# Minibinder mutations against a Chloroflexota nuclease family protein

The target was a bifunctional nuclease family protein from a Chloroflexota bacterium.

Target sequence: MQIPVVVESVRMNLSNGQRVVILKDNKLDRYLLVWVGQSESAAIALELQNEKAPRPLTCDLLKSVIEELGAKVKSVNITELTDGIFYARLNIANEKGEDLDIDSRPSDAIALAVRTNSPIYVEDDILDREAIKMPAEQDDRLDVYRDFVNSLFERGFDVEEGERRPDA

Starting binder: RHFTPWRGTWRDRNGIPHEVRLFPVDGDEDAVEFLGVVPENGIELYLPVPIPFESDDESVEEVNRKAFARVVAVLDAR

Predicted structure:
């Protein structure tokens, strides 16, 4: 079952340069950490601030190509976590209104989704296994940061592959 | 000792102020660990900051200032 999420923040570990996008499921108040590369995290952060680069970034070009071909981004979905790798799909309606389902890195999918104001979904089994929870009765950012710090101690994040969940 | 979230200001090389927030995330009688968080250009920069106590008499304020100084040092070294 696909669960809607929003981009909560982009964060970077000052110790090692690792970057993460925090996705929030507002209904159950839980967060998914998606490890991403430097350029993709910067592209997401820029759009979240309503800022534009002087020249189109790759994700801006991707959006323009889709639109110039008469297609529309309907949604993006994080569908699978296998061997530490997150997989995403773009759901695009072509000019005839037919649905296309295109493989993507989550970072590219998220960068496109924020630019097109498209919904982002995560499969519920990924959230059930990997999401960090916090108490619903308190807005306690400390709990989120505590869980985030504990995730850092698991080690094994491969920065060069970018989209891989850290492991021990 | 009782630690709560703490705030300070870091000025970058261009003189632009950024808020540094320190969240106490772990601790015992010998040390406290903060998570330092600094927003910069739409990205939240974070750093775990373990601070051992130098004495039983060291105040929360002294410890907070040491933690802040460590975050600033990492930021300035970039």
């Amino acid at each position: 079952m696909q669960i809607p999420v929003v981009v909560e923040s982009v964060r970077m570990n000052l110790s090692n340069g690792q970057r993460v996008v925090i996705l929030k499921d507002n209904k159950l108040d839980r967060y998914l950490l998606v490890w991403v590369g430097q350029s993709e995290s910067a592209a997401i952060a820029l759009e979240l601030q309503n800022e534009k680069a002087p020249r189109p970034l790759t994700c801006d070009l991707l959006k323009s190509v889709i639109e110039e071909l008469g297609a529309k981004v309907k949604s993006v979905n994080i569908t699978e976590l296998t061997d530490g790798i997150f997989y995403a799909r773009l759901n695009i309606a072509n000019e005839k209104g037919e649905d296309l389902d295109i493989d993507s890195r989550p970072s590219d999918a998220i960068a496109l989704a924020v630019r097109t104001n498209s919904p982002i979904y995560v499969e519920d089994d990924i959230l059930d296994r990997e999401a960090i929870k916090m108490p619903a009765e308190q807005d306690d950012r400390l709990d989120v940061y505590r869980d985030f710090v504990n995730s850092l101690f698991e080690r094994g994040f491969d920065v060069e592959e970018g989209e891989r969940r850290p492991d021990a | 000792r009782h630690f709560t979230p703490w705030r300070g200001t870091w000025r970058d090389r261009n003189g632009i102020p950024h808020e540094v927030r320190l969240f106490p995330v772990d601790g015992d009688e010998d040390a406290v660990e903060f998570l330092g968080v600094v927003p910069e250009n739409g990205i939240e920069l974070y750093l775990p900051v373990p601070i051992p106590f130098e004495s039983d008499d060291e105040s929360v304020e002294e410890v907070n200032r040491k933690a802040f100084a460590r975050v600033v040092a990492v930021l300035d070294a970039r």

All structures and outcomes below were predicted computationally, and none was tested by experiment.

## 1. Y46L

Predicted binding by the Y46L mutant surpassed that of the starting design, making it the running best. On the binder's fourth strand, leucine kept tyrosine's backbone hydrogen bonds to target M12 and L14 and its contacts with R11, M12 and L152. It lost target N13, and binder V74 lost target L14. These changes did not explain the gain.

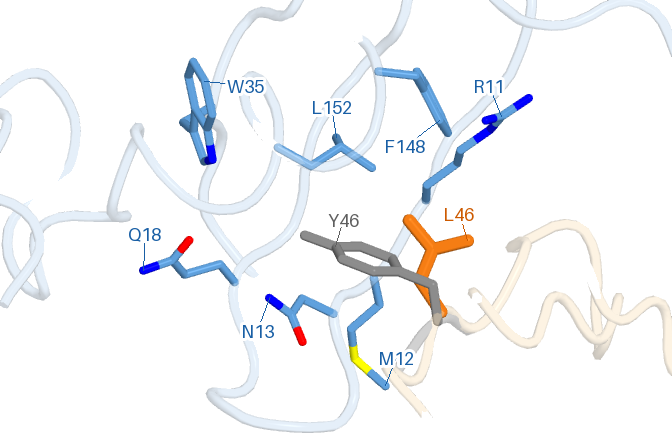
Y46L beside target R11, M12, N13 and L152, with the old side chain in gray, the new in orange and target residues in blue. Each close-up shows one of several predicted models, with close polar atoms joined by dashes; a bond that most other predictions lack is treated as absent in the text.

## 2. L45F

With L45F, predicted binding fell sharply, and the mutation was discarded. Phenylalanine lay against target M12 and L14, as leucine had, but its neighbor on the fourth strand, I43, lost contact with M12. The ring may have been too bulky for this hydrophobic site.

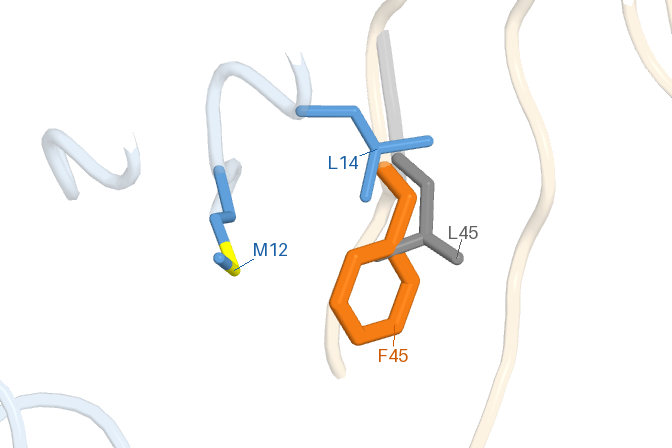
L45F with target M12 and L14.

## 3. I43R

The I43R mutant had far lower predicted affinity than the running best. Isoleucine, also on the fourth strand, had nestled among target V10, R11, M12 and A45. With arginine, the binder could not be placed reliably. A long, positive side chain probably suited neither the nonpolar surface nor the nearby charge of R11.

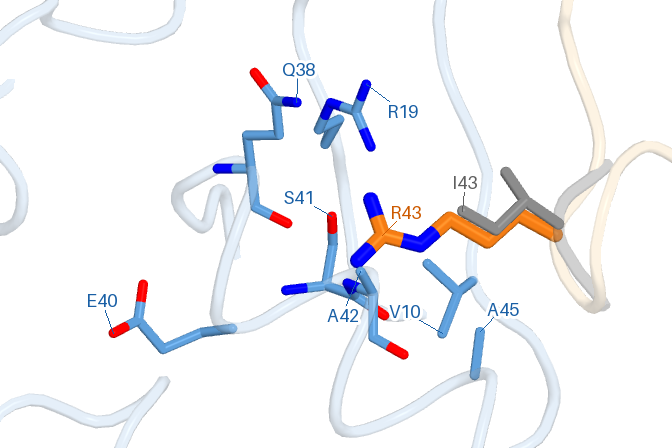
I43R laid onto the earlier design's pose, near target V10, S41, A42 and A45.

## 4. L35E

L35E was judged worse for predicted binding. Leucine on the third strand had contacted F148 and V149 in a target helix. Glutamate kept only V149, and binder P48 lost target F153. A carboxylate likely paid a price for shedding water against this hydrophobic face.

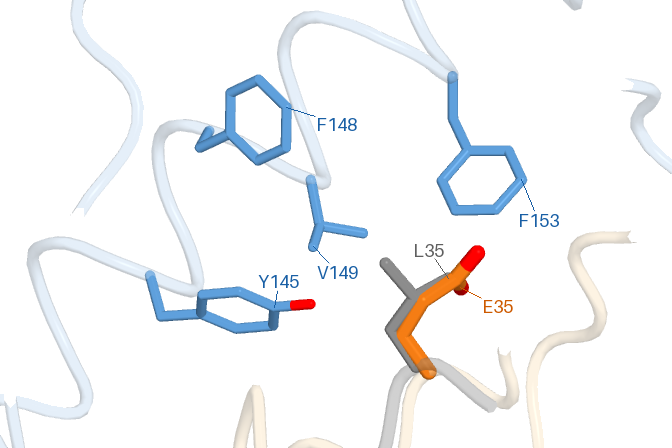
L35E with target Y145, F148, V149 and F153.

## 5. P5I

The P5I mutant was classed as neutral for predicted affinity and was not kept. Proline in this binder loop had grazed target E137 and Y145, while isoleucine grazed D140 and Y145. The partly acidic rim apparently offered little for a larger hydrophobic group to bury.

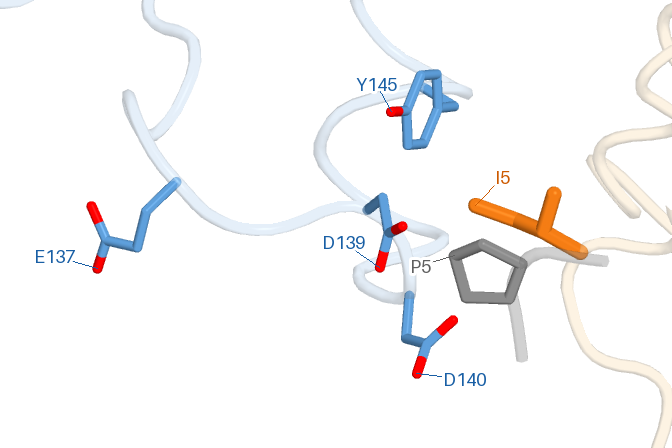
P5I near target E137, D140 and Y145.

## 6. R78L

The R78L mutant was expected to bind much less avidly than the running best. The binder's C-terminal arginine had only brushed target L14, and leucine made no consistent contact. So small a change at the interface did not account for the drop.

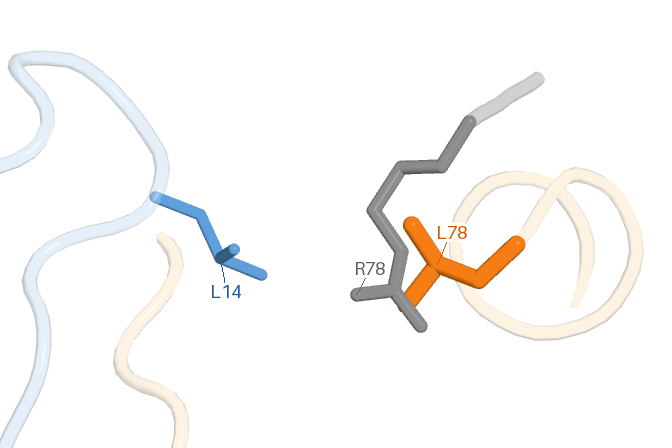
R78L near target L14.

## 7. R78Y

Predicted binding by the R78Y mutant trailed far behind that of the running best. Tyrosine reached target M12 and L14, but binder I43 lost M12. Since leucine had also fared badly here, arginine may have contributed something beyond direct contact, perhaps through its charge.

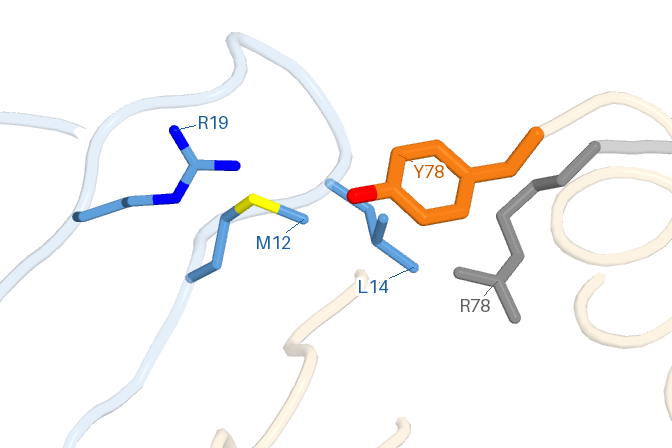
R78Y with target M12, L14 and R19.

## 8. P48L

With P48L, predicted binding went up, and this mutant became the running best. Proline on the fourth strand had contacted target F153, and leucine reached both F153 and V149. Binder V25 gained a backbone hydrogen bond to target R146, although I43 lost target M12. Fuller coverage of the helix's hydrophobic face plausibly drove the gain.

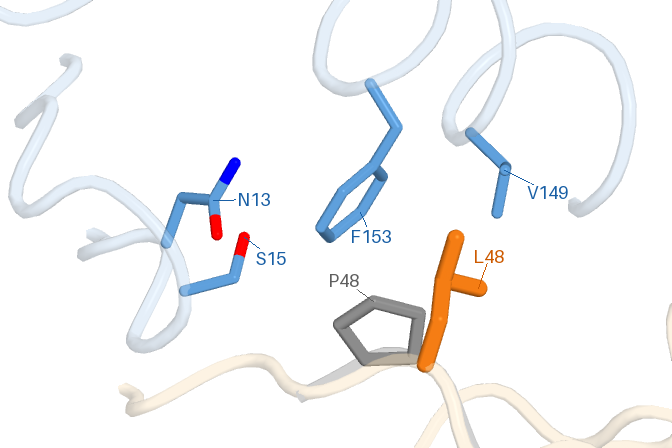
P48L with target V149 and F153.

## 9. F23Y+L48S

The F23Y+L48S mutant showed decreased predicted affinity relative to the running best. On the second strand, tyrosine preserved phenylalanine's contact with target Y145. Serine at position 48, small and polar, gave up target V149 and F153. That loss was the likelier cause, but neither mutation was tested alone.

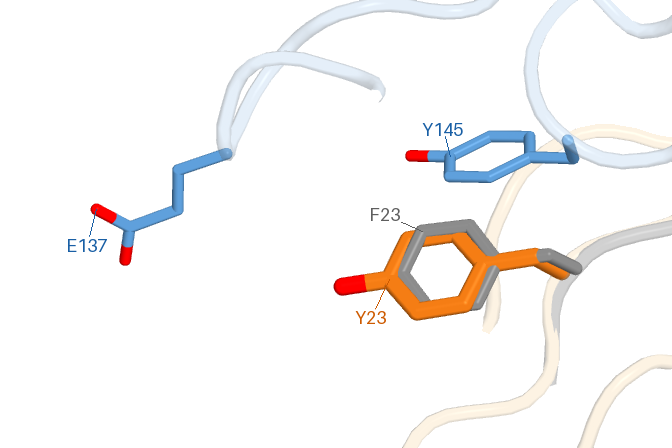
F23Y with target E137 and Y145.

## 10. G27E+L46Y

G27E+L46Y was judged better for predicted binding, and both mutations were carried forward. Position 27, on the second strand, had no lasting target contact as either residue. The restored Y46 kept the backbone pairing, exchanged target F148 for N13, L152 and F153, and formed a hydrogen bond to the L152 backbone. Binder F23, L35 and I43 gained target E137, L152 and M12, respectively.

Leucine had been preferred at position 46 in the first mutant, so tyrosine's value may have depended on L48 or E27. The contributions of the paired mutations could not be separated.

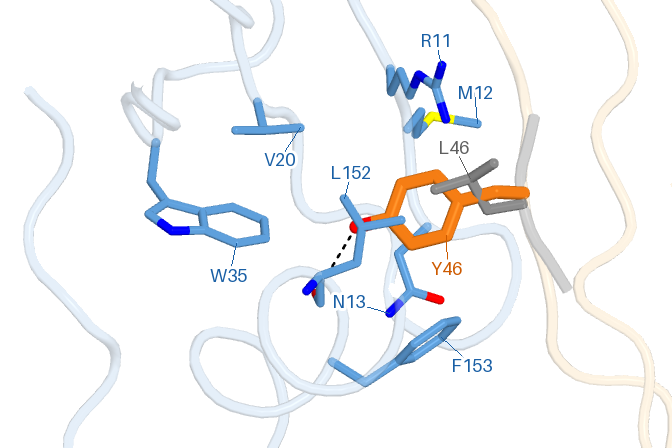
L46Y with target R11, M12, N13, L152 and F153.

## 11. E44H

The E44H mutant was classed as strongly affinity-reducing in the predictions. Glutamate on the fourth strand had formed backbone hydrogen bonds with target V10 and M12 and a salt bridge with R11. Histidine yielded no trustworthy binding arrangement. It could in principle make the same backbone bonds, which pointed to the lost negative charge as the problem.

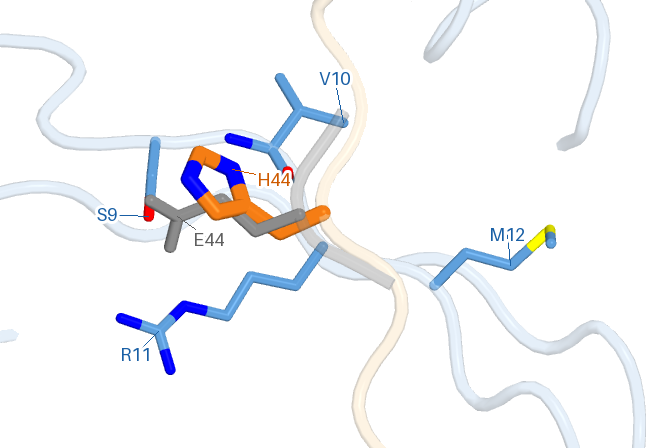
E44H laid onto the earlier design's pose, beside target V10, R11 and M12.

## 12. L45V

The L45V mutant was expected to bind less avidly than the running best. Valine retained target M12 but no longer reached L14. Binder F23, G42 and L48 lost their links to target E137, Q49 and V149, respectively, and binder R21 came near the like-charged target R11. Together with L45F, this suggested a site fitted to leucine's size and shape.

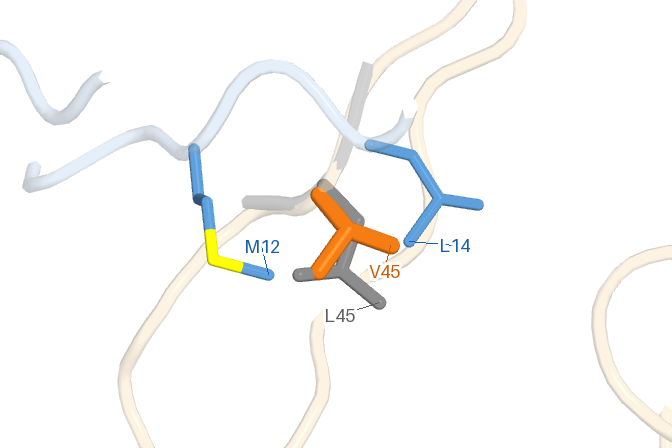
L45V with target M12 and L14.

## 13. V37L

Predicted binding by the V37L mutant trailed that of the running best. Valine on the third strand had made no persistent target contact, and leucine merely skimmed target R11. Binder L35 lost target L152 and F153, and F23 lost E137. The extra bulk may have shifted the binder's sheet against the target.

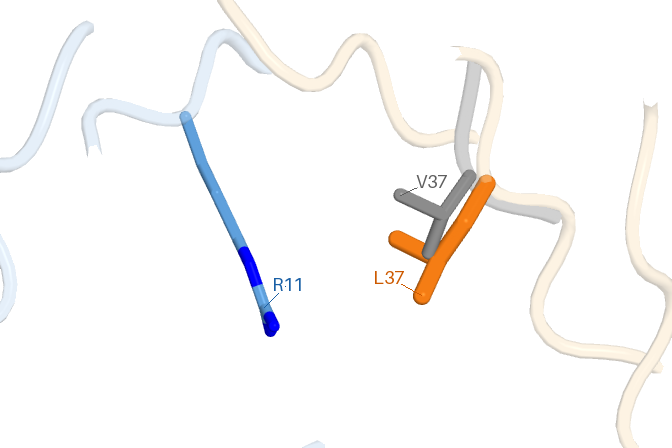
V37L near target R11.

## 14. Y46H

With Y46H, predicted binding dropped steeply. Tyrosine had bridged the target's R11–N13 strand and helical L152 and F153, whereas the histidine mutant could not be modelled on the target with confidence. Both tyrosine and leucine had served here, so histidine was probably too polar for the site.

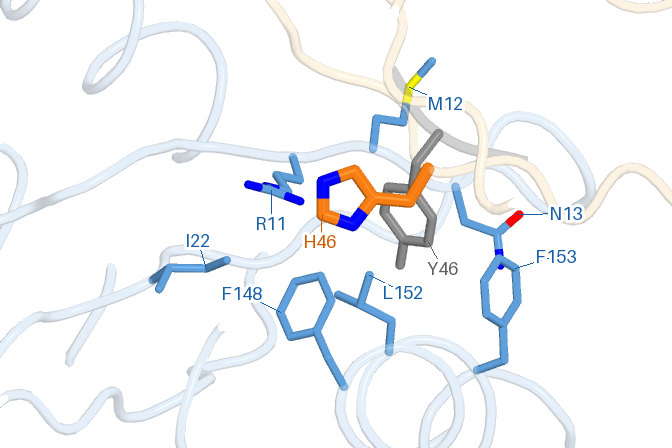
Y46H laid onto the earlier design's pose, among target R11, M12, N13, L152 and F153.

## 15. L47Y

The L47Y mutant had greatly decreased predicted affinity relative to the running best. Tyrosine kept leucine's contact with target L14. However, binder L35 lost target L152, and Y46 lost its hydrogen bond to that residue's backbone. The larger ring may have disturbed the seating of the fourth strand.

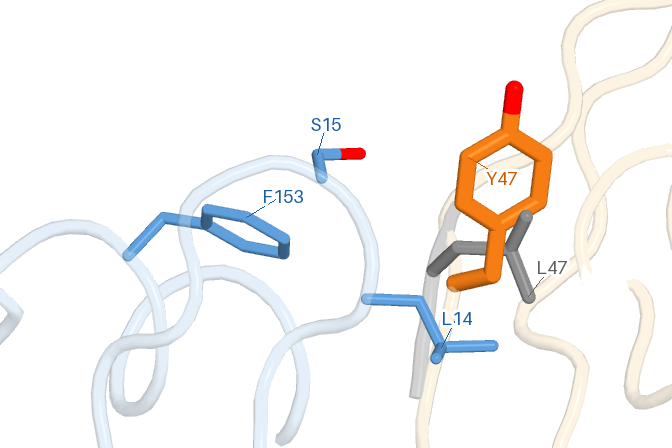
L47Y with target L14, S15 and F153.

## 16. P5S+G42D

P5S+G42D was judged far worse for predicted binding. Serine at position 5 only grazed target E137 and no longer met Y145. In the loop before the fourth strand, aspartate rested against target A45 and Q49 but lacked glycine's backbone hydrogen bond to Q49. Given the neutral P5I result, G42D was the stronger suspect, though it was not isolated.

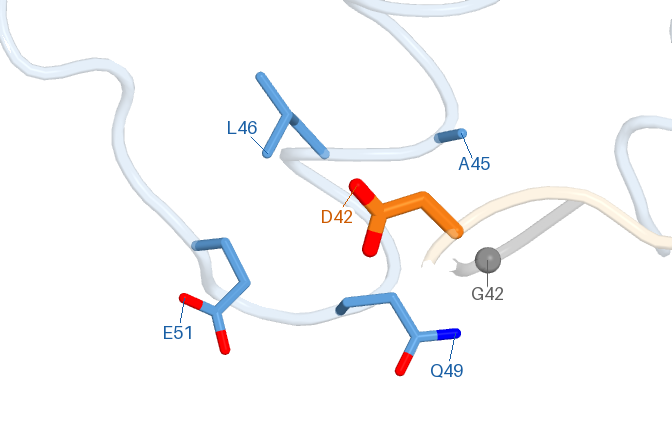
G42D with target A45 and Q49.

## 17. P5K+D26S

The P5K+D26S mutant was classed as neutral for predicted affinity and was not kept. Lysine hydrogen-bonded to the target E137 backbone and contacted Q138 and D140. On the second strand, serine gave up aspartate's salt bridge with target R146 and only brushed L142. Binder F23, L35 and L48 lost target E137, F148 and V149, respectively. Gains and losses may have cancelled.

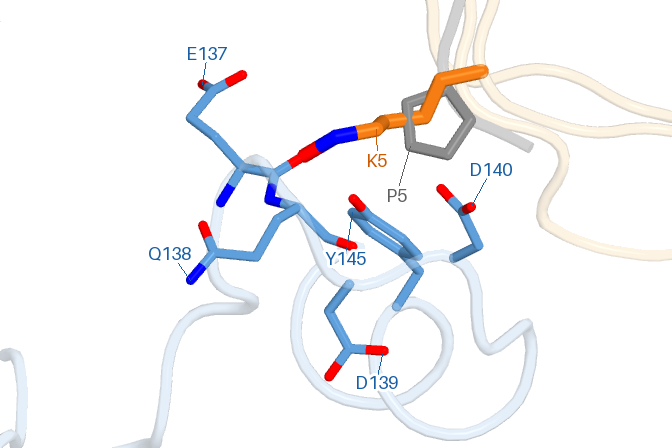
P5K with target E137, Q138 and D140.

## The best design

The best design came from mutant 10 and differed from the start by G27E and P48L, with position 46 back to tyrosine. It was predicted to bind far better than the starting design, through a confidently modelled interface.

Final binder: RHFTPWRGTWRDRNGIPHEVRLFPVDEDEDAVEFLGVVPENGIELYLLVPIPFESDDESVEEVNRKAFARVVAVLDAR

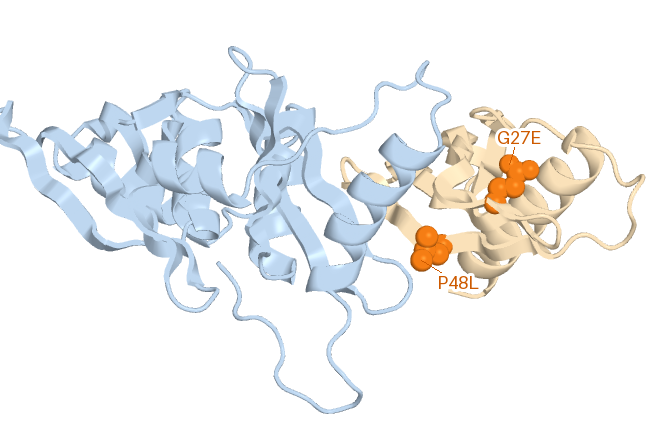
The final complex, with the target in pale blue, the binder in pale orange and the side chains that differ from the start as orange spheres.

## What the target wants from a binder

The predictions favored a binder strand paired with target V10–L14 through the backbones of positions 44 and 46. Along it, they favored isoleucine at 43, glutamate at 44 opposite target R11, and leucines at 45 and 47 against target L14. Position 46 called for a sizeable, largely nonpolar side chain, either leucine or tyrosine depending on context.

The target's Y145–F153 helical face favored hydrophobic cover from binder F23, V25, L35 and L48. At the edges, binder G42 hydrogen-bonded to target Q49 and D26 paired with target R146, although neither was tested alone. Position 5 tolerated some variation.

The predictions argued against charge at 35 or 43, histidine at 44 or 46, aromatic rings at 45 or 47, and a shorter side chain at 45. They also favored keeping V37 and R78, even though these made little or no direct contact with the target.